# Redesigning a nanobody against a bacterial DUF503 domain-containing protein

Target, a DUF503 domain-containing protein: MQVVACRITLHLADNHTLKGKRQVVQALTARLRNRFNVSVAEVDSHDLWQTATLGLAVVAPDGAQAQRTIEQVVHFIEDSVRGEGEVVDFQTEYMPGVL

Starting binder, a 126-residue nanobody (VHH): EVQLVESGGGLVQPGGSLRLSCAASGRTFGLYSMAWFRQAPGQEREFVAGISFTGRTILYADSVRGRFTNSRDNSKNTLYLQMNSLRAEDTAVYYCAASNYFNKRGFRSVEELNYWGQGTLVTVSS

Co-folded model of the target and the binder:
């Protein structure tokens, strides 16, 4: 069993309100949960209009499957925010398993 | 922990080509973003090229853009640097490095890299 965490920072250049950011984030996270077996939330930058910081976690049978899932999730986020924003950075971490 | 081993260095004439490889072992290679750095004698290590763990974003230092190609093969756990049109100023020890962090604007310092290889020497001389 492999658990992978990912922290992703988005820049939403065309967003001018906190309410507008919240709508983009809520729509994106709902689509992610519908498409992938992933836990996702906004985990930082809550007061920023043009910055959204998402945290994700994936559980998979092994590292190769976890990698494929995270790759697909990151690609989906990049494609979903096109025209409204961009992915600026990300950080991944293999969570040590005790199970 | 990831272990990185570079290969493919050697002596080449100006205008020539070399392909460097970096073999990774240990933890799963595919969730690490990767970079090449180089160090000429008496110089600090400098960024050469980077690639995100997805392979979708590839970065180059201005001095190598258009001449070097950075790529990865996650099925072989290997990072490649194809170096074309080599010049004397490309002479250096080339290091493979890995990070769990990636920024589309690039790596600003060596401290952003978690793992380093031992290096492979490239000499460009007539």
């Amino acid at each position: 069993m492999q658990v992978v965490a990912c922290r992703i920072t988005l820049h939403l250049a065309d967003n001018h309100t906190l309410k507008g950011k919240r709508q983009v984030v809520q729509a994106l996270t709902a689509r992610l949960r519908n498409r992938f077996n992933v836990s996702v939330a906004e985990v930082d930058s809550h007061d920023l209009w043009q910055t959204a910081t998402l945290g994700l976690a994936v559980v998979a049978p092994d590292g190769a499957q976890a990698q494929r899932t995270i790759e697909q999730v990151v690609h989906f986020i990049e494609d979903s925010v096109r025209g409204e924003g961009e992915v600026v950075d990300f950080q991944t971490e293999y969570m040590p398993g005790v199970l | 922990e990831v272990q990185l081993v570079e290969s493919g260095g050697g002596l080449v004439q100006p205008g020539g080509s070399l392909r460097l490889s970096c073999a990774a072992s240990g933890r799963t290679f595919g969730l690490y973003s990767m970079a090449w750095f180089r160090q000429a004698p008496g110089q600090e290590r400098e960024f050469v090229a980077g690639i995100s763990f997805t392979g979708r974003t590839i970065l180059y230092a201005d001095s190598v853009r258009g001449r070097f190609t950075n790529s990865r093969d996650n099925s072989k756990n290997t990072l490649y640097l194809q170096m074309n049109s080599l010049r004397a100023e490309d002479t250096a020890v080339y290091y493979c490095a890995a990070s769990n962090y990636f920024n589309k604007r690039g790596f600003r310092s060596v401290e952003e890299l978690n793992y380093w290889g031992q290096g492979t020497l490239v000499t460009v001389s007539s």

The site combined a helical surface of the target, from G63 to E78, with a neighbouring strand, from E86 to Y94. The binder's CDR1 loop lay near target Y94, CDR2 faced the helix, and CDR3 ran along the strand, where binder N100, F102 and K104 formed backbone hydrogen bonds with target T92, F90 and V88. Numbering is sequential along each chain and follows no antibody scheme.

All structures, and all effects on binding, were computed rather than measured.

## Round 1: R27→Y and T28→H

Predicted binding after R27→Y and T28→H remained comparable to that of the starting design. In CDR1, R27 had only grazed target Y94, and tyrosine found no lasting contact. H28 rested against target Y94 just as threonine had, so neither ring gained a new partner. The starting design remained the current lead.

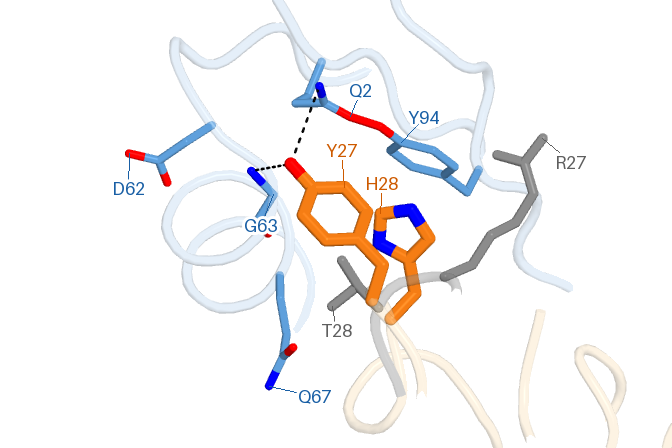
R27→Y and T28→H, with old side chains in gray, new ones in orange, and target Q2, D62, G63, Q67 and Y94 in blue. Dashes in these pictures mark polar contacts in a single prediction; only those that persist from model to model count as bonds in the text.

## Round 2: R56→I and T57→F

The complex bearing R56→I and T57→F was predicted to be tighter than that of the current lead. In CDR2, R56 had hydrogen-bonded to the backbone of target H75 and formed salt bridges with target E78 and D79, but it also lay near the target's positively charged R82. Isoleucine instead packed against target E71. Binder T57 had lacked a steady partner, whereas phenylalanine reached target V74, H75 and F90.

The binder shifted, gaining hydrogen bonds from S52 and the F53 backbone to target E71, while its L31 lost some packing. Covering a largely nonpolar patch may have outweighed the lost salt bridges, although neither change was tested alone. Both were carried forward.

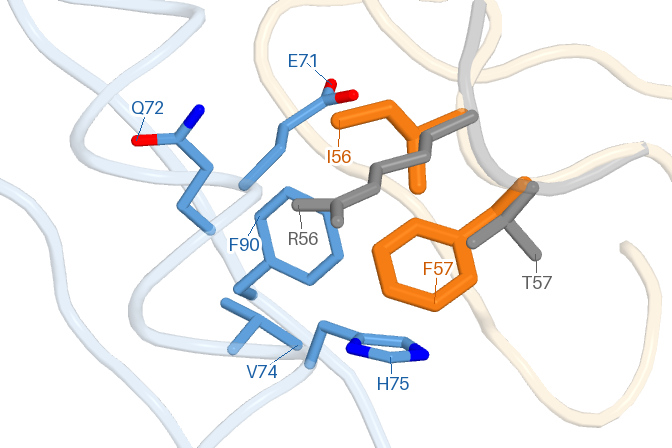
R56→I and T57→F near target E71, V74, H75 and F90, with the old binder laid onto the new pose.

## Round 3: Y32→F, I56→R, F57→T and I58→T

With Y32→F, I56→R, F57→T and I58→T, the binder was expected to bind much less avidly. R56 recovered its salt bridges, but position 57 lost its hold on target V74, H75 and F90. The pose shifted, and the new hydrogen bonds to target E71 disappeared. Binder positions 32 and 58 had no steady contacts before or after, which pointed to the two reversions without excluding effects on loop shape. The lead was kept.

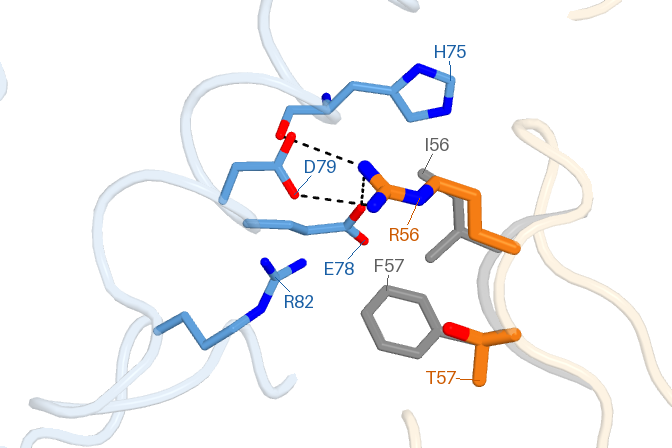
I56→R and F57→T near target H75, E78, D79 and R82, with the old binder laid onto the new pose.

## Round 4: S52→G

Following S52→G, the binder was predicted to bind far more weakly. The serine had hydrogen-bonded to target E71, and the variant could not be placed reliably on the target. Glycine lacks a hydroxyl and makes the backbone more flexible, so this single change may have both removed a bond and loosened CDR2. Serine was retained.

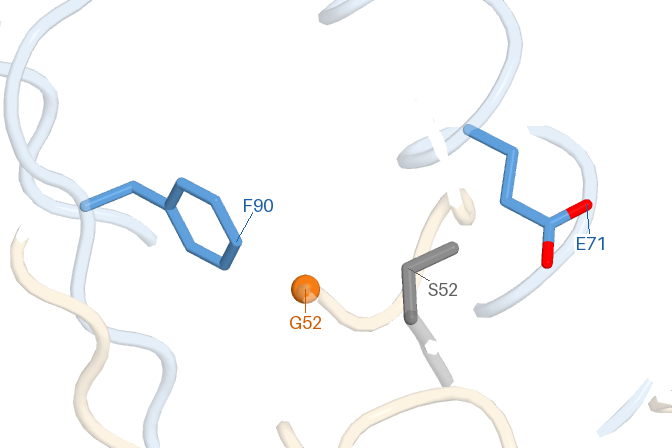
S52→G beside target E71 and F90.

## Round 5: L31→Y and F57→M

Modelling indicated that L31→Y and F57→M greatly weakened the interface. In the lead, L31 touched target Y94, and F57 covered target V74, H75 and F90. The variant had no dependable pose from which to read new contacts. Extra bulk in CDR1 and loss of the flat ring in CDR2 were both plausible causes. Neither change was kept.

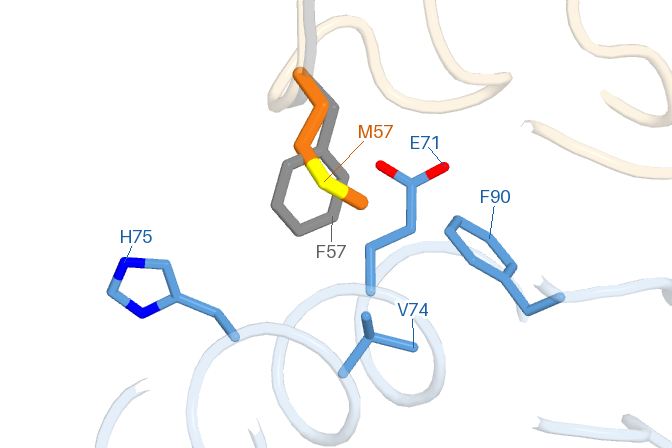
F57→M near target E71, V74, H75 and F90, with the variant laid onto the earlier pose.

## Round 6: F57→L and Y101→R

Computed binding deteriorated sharply after F57→L and Y101→R. Leucine left the patch that phenylalanine had covered and merely brushed target V87. In CDR3, R101 replaced a hydrogen bond to target D89 with a salt bridge and still lay against target Q91. The binder shifted, and its S52 and F53 lost their bonds to target E71. The new charge pair apparently could not offset these losses, and the lead stood.

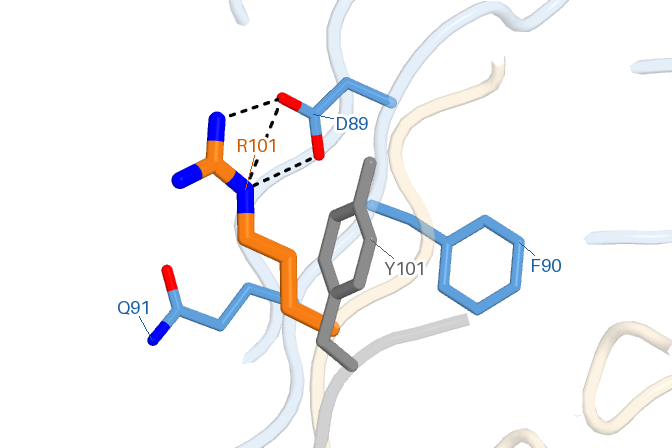
Y101→R beside target D89, F90 and Q91.

## Round 7: G30→Y, L31→I, S52→T and F107→Y

The complex bearing G30→Y, L31→I, S52→T and F107→Y was predicted to be much tighter. Where glycine had scarcely reached the target, Y30 lay against target G63, A64 and Q67. I31 kept the contact with target Y94 and added T92. T52 preserved the hydrogen bond to target E71 and also packed against it, as threonine's extra methyl group allows. Binder position 107 had no steady contact in either form.

Binder I56 gained target Q72 and H75, while binder F53 exchanged packing on target E71 and F90 for A64. Broader coverage of the helix probably helped, but no single change could be credited. All four entered the current lead.

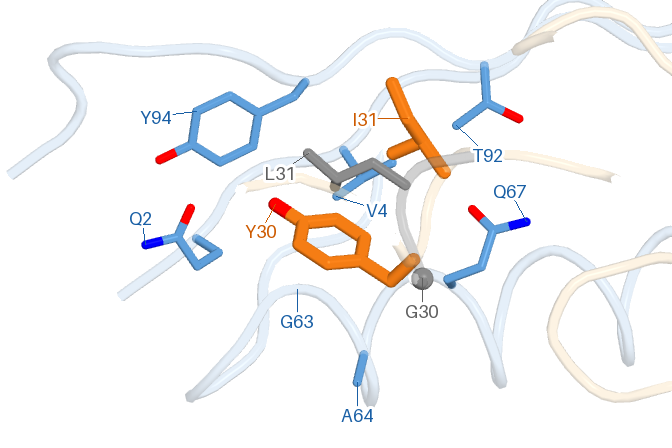
G30→Y and L31→I near target G63, A64, Q67, T92 and Y94.

## Round 8: F53→I and I56→T

With F53→I and I56→T, the binder was expected to bind far less avidly. F53 had rested on target A64 and Q67, and I56 on target E71, Q72 and H75. Both replacements offered less nonpolar surface to the helix, a possible explanation that could not be checked because the variant's placement was uncertain. Both were discarded.

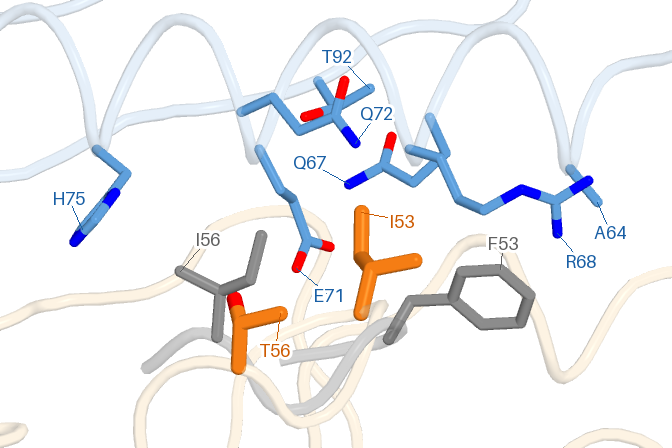
F53→I and I56→T near target A64, Q67, E71, Q72 and H75, with the variant laid onto the earlier pose.

## Round 9: T54→I, F57→L, Y101→F and F102→L

Following T54→I, F57→L, Y101→F and F102→L, predicted binding was far weaker. No reliable pose emerged. The changes removed the hydroxyls of T54 and Y101, residues that had hydrogen-bonded to target E71 and D89, along with the rings of F57 and F102, both of which had touched target F90. The polar and aromatic losses could not be separated, and the lead was unchanged.

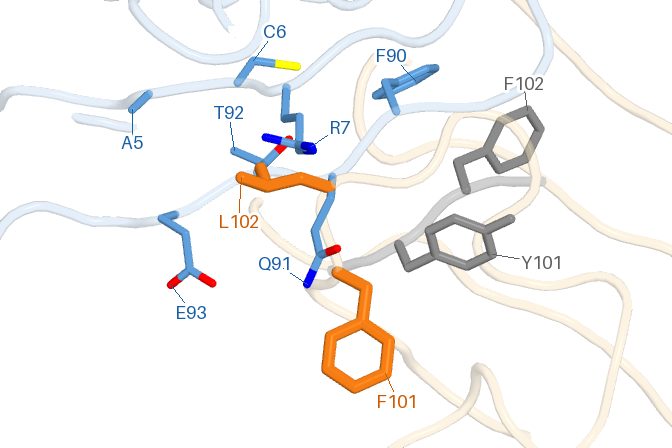
Y101→F and F102→L near target F90, Q91, T92 and E93, with the variant laid onto the earlier pose.

## Round 10: I31→V

Modelling indicated that I31→V strengthened the interface. Isoleucine had touched target T92 and Y94. Valine, one carbon smaller, kept Y94 and met G63 and Q67 on the target helix. Elsewhere, binder K104 gained packing against target E78, while Y30 lost target G63 and I56 lost target E71 and Q72. A compact branched side chain seemed to fit better between helix and strand, and V31 joined the current lead.

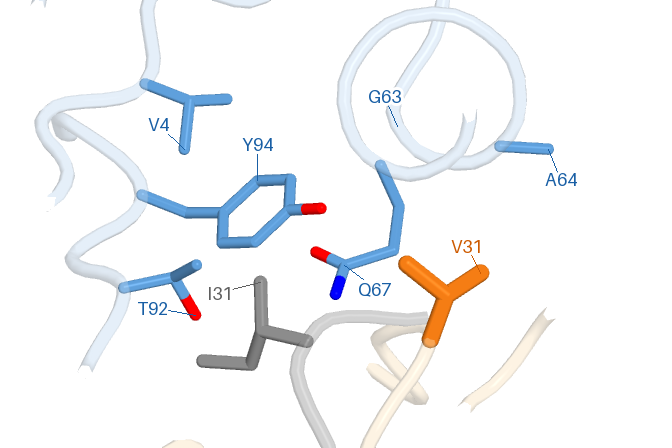
I31→V among target V4, G63, A64, Q67, T92 and Y94.

## Round 11: F102→W and N103→H

Predicted binding deteriorated after F102→W and N103→H. W102 retained both backbone pairing and packing with target F90, and H103 made fuller contact with target V88 and D89 than asparagine had. Other contacts rearranged: binder K104, for example, gained a salt bridge to target E86, but V31 lost target Q67 and T52 lost target F90. These mixed effects did not clearly explain the result. Neither change was adopted.

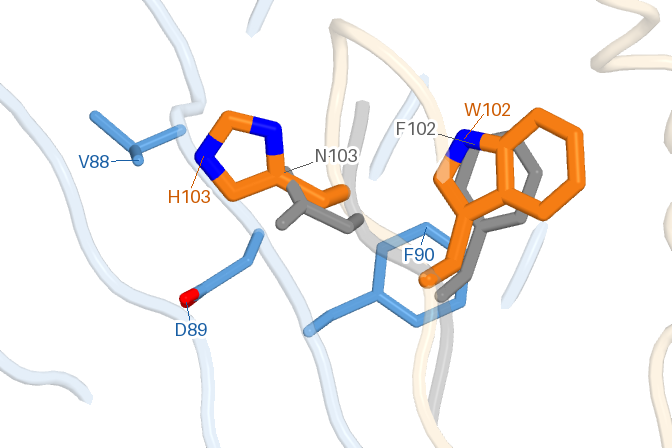
F102→W and N103→H beside target V88, D89 and F90.

## Round 12: F53→R and F102→V

The complex bearing F53→R and F102→V was predicted to be far looser. Its geometry was too uncertain to interpret. Arginine introduced a charge where a ring had rested on target A64 and Q67, and valine removed the ring that met target F90. Either might have disrupted packing, and the lead kept both phenylalanines.

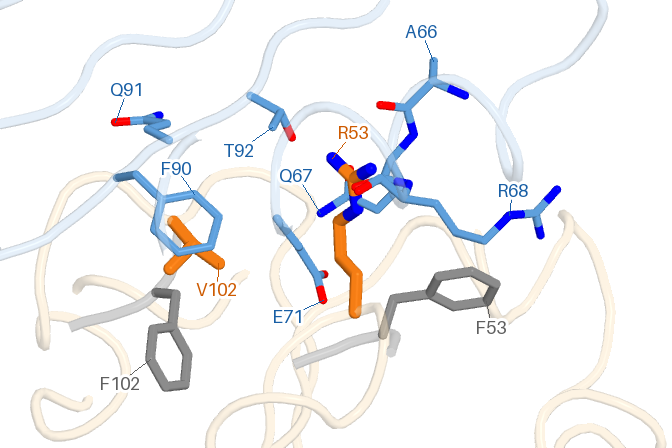
F53→R and F102→V near target Q67, R68, E71 and F90, with the variant laid onto the earlier pose.

## Round 13: R105→K

With R105→K, the binder was expected to bind less avidly. Both side chains formed a salt bridge from CDR3 to target E86, but only arginine also packed against target V88. Binder K104 gained packing on that valine and lost it on target E78. Because charge was conserved, the result suggested that arginine's reach and flat guanidinium group mattered too. R105 stayed.

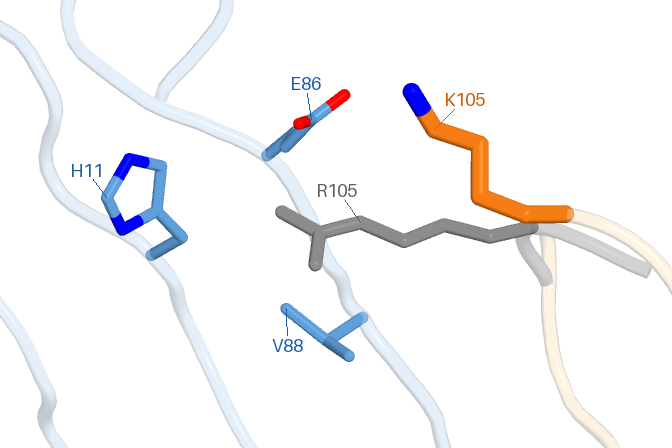
R105→K beside target H11, E86 and V88.

## Round 14: T54→M and Y101→F

Following T54→M and Y101→F, the binder was predicted to bind much more weakly. M54 still touched target R68 and E71, added Q72, and kept its backbone hydrogen bond to E71, but threonine's side-chain bond was gone. F101 likewise packed against target D89 and Q91 without tyrosine's hydrogen bond to D89. With packing largely preserved, the likely cause was the loss of one or both hydroxyls facing these carboxylates. The changes were dropped.

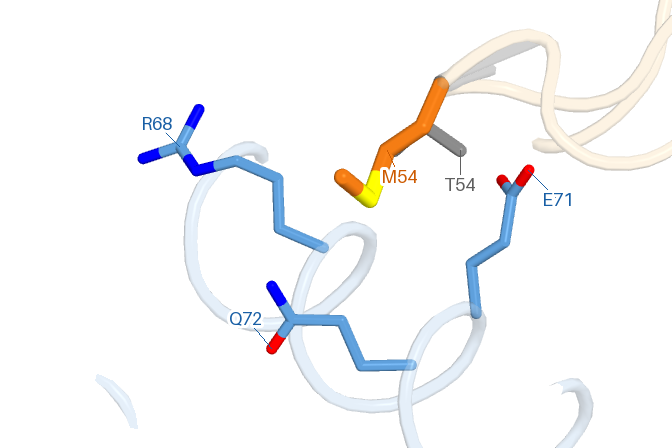
T54→M beside target R68, E71 and Q72.

## Round 15: V31→A and I56→L

Modelling indicated that V31→A and I56→L left the interface about as strong as before. Alanine kept target Y94 but lost G63 and Q67, while binder Y30 regained target G63. At binder position 56, contact moved from target H75 to E71 and Q72. Both positions seemed to tolerate modest aliphatic changes, although opposing effects might have cancelled. The current lead was retained.

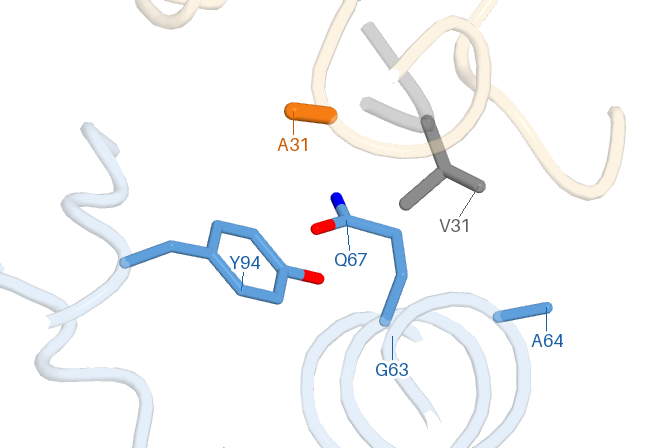
V31→A near target G63, A64, Q67 and Y94.

## Round 16: T54→K, Y101→F, F102→L and K104→R

Computed binding deteriorated greatly after T54→K, Y101→F, F102→L and K104→R. No trustworthy arrangement of the complex was found. The hydroxyls facing target E71 and D89 were again removed, as was a ring against target F90. K104 had formed a salt bridge with target E78 and touched V87; arginine preserved its charge, but the effect of that change could not be isolated. None was carried forward.

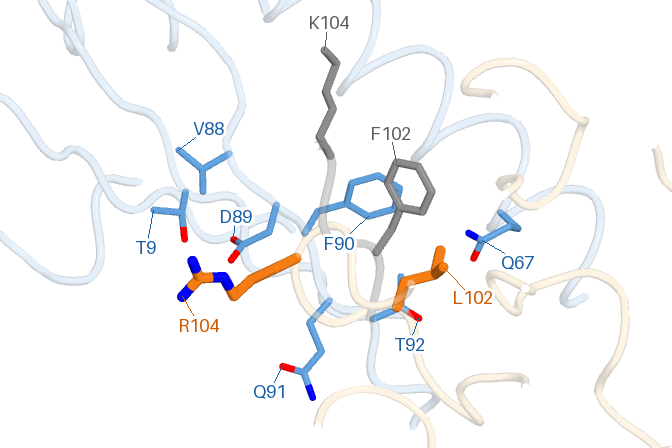
K104→R and F102→L near target V88, D89 and F90, with the variant laid onto the earlier pose.

## Round 17: Y30→S, T52→S, T54→S and F57→W

The complex bearing Y30→S, T52→S, T54→S and F57→W was predicted to be much looser. S30 touched target A64, whereas Y30 had no steady contact in the lead. S52 and S54 kept their hydrogen bonds to target E71 but lost the threonines' packing on target R68, E71 and F90. W57 added target E71 and F90 to its contacts, while binder V31, F53 and I56 each lost some contact with the helix. Missing methyl groups or crowding by tryptophan could have been responsible. The lead was kept.

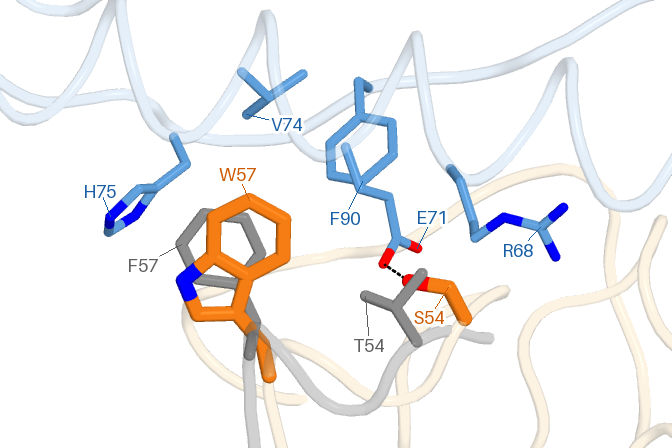
F57→W and T54→S near target R68, E71, V74, H75 and F90.

## The resulting design

The best design was the lead from round 10, which carried G30→Y, L31→V, S52→T, R56→I, T57→F and F107→Y. Its interface was modelled with confidence, and its predicted binding was far better than at the start.

Final sequence: EVQLVESGGGLVQPGGSLRLSCAASGRTFYVYSMAWFRQAPGQEREFVAGITFTGIFILYADSVRGRFTNSRDNSKNTLYLQMNSLRAEDTAVYYCAASNYFNKRGYRSVEELNYWGQGTLVTVSS

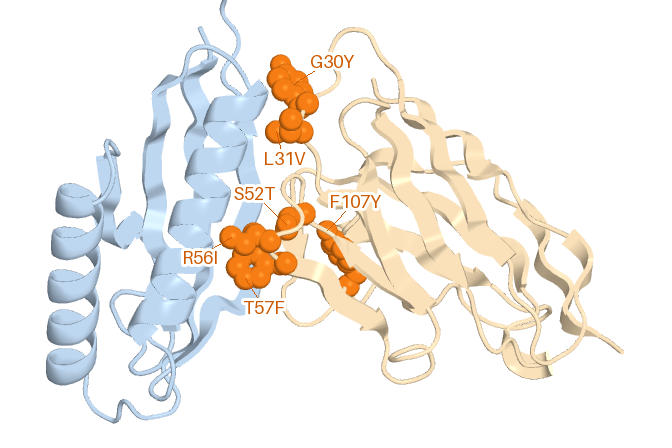
The whole final complex, with the target in pale blue, the binder in pale orange, and side chains that differ from the start as orange spheres.

## What this target wants from a binder

Along the helix, the predictions favored hydrogen bonds surrounded by close packing. Binder T52 and T54 offered hydroxyls to target E71 while packing against it and nearby residues. Binder F53 covered target A64 and Q67, and F57 covered target V74 and H75. Aliphatic side chains suited binder positions 31 and 56, with valine preferred to isoleucine at 31.

Along the strand, they favored backbone pairing through binder N100, F102 and K104, supported by tyrosine at 101 for target D89, phenylalanine at 102 for target F90, and arginine at 105 for target E86 and V88. Binder K104 also paired with target E78.

The predictions argued against glycine at binder position 52 and lysine at 105. They also disfavored variants that removed the hydroxyls at 54 and 101 or replaced the phenylalanines at 53, 57 and 102, although those changes were tested only in combination. Extra salt bridges and larger rings were not favored where they came at the expense of existing packing.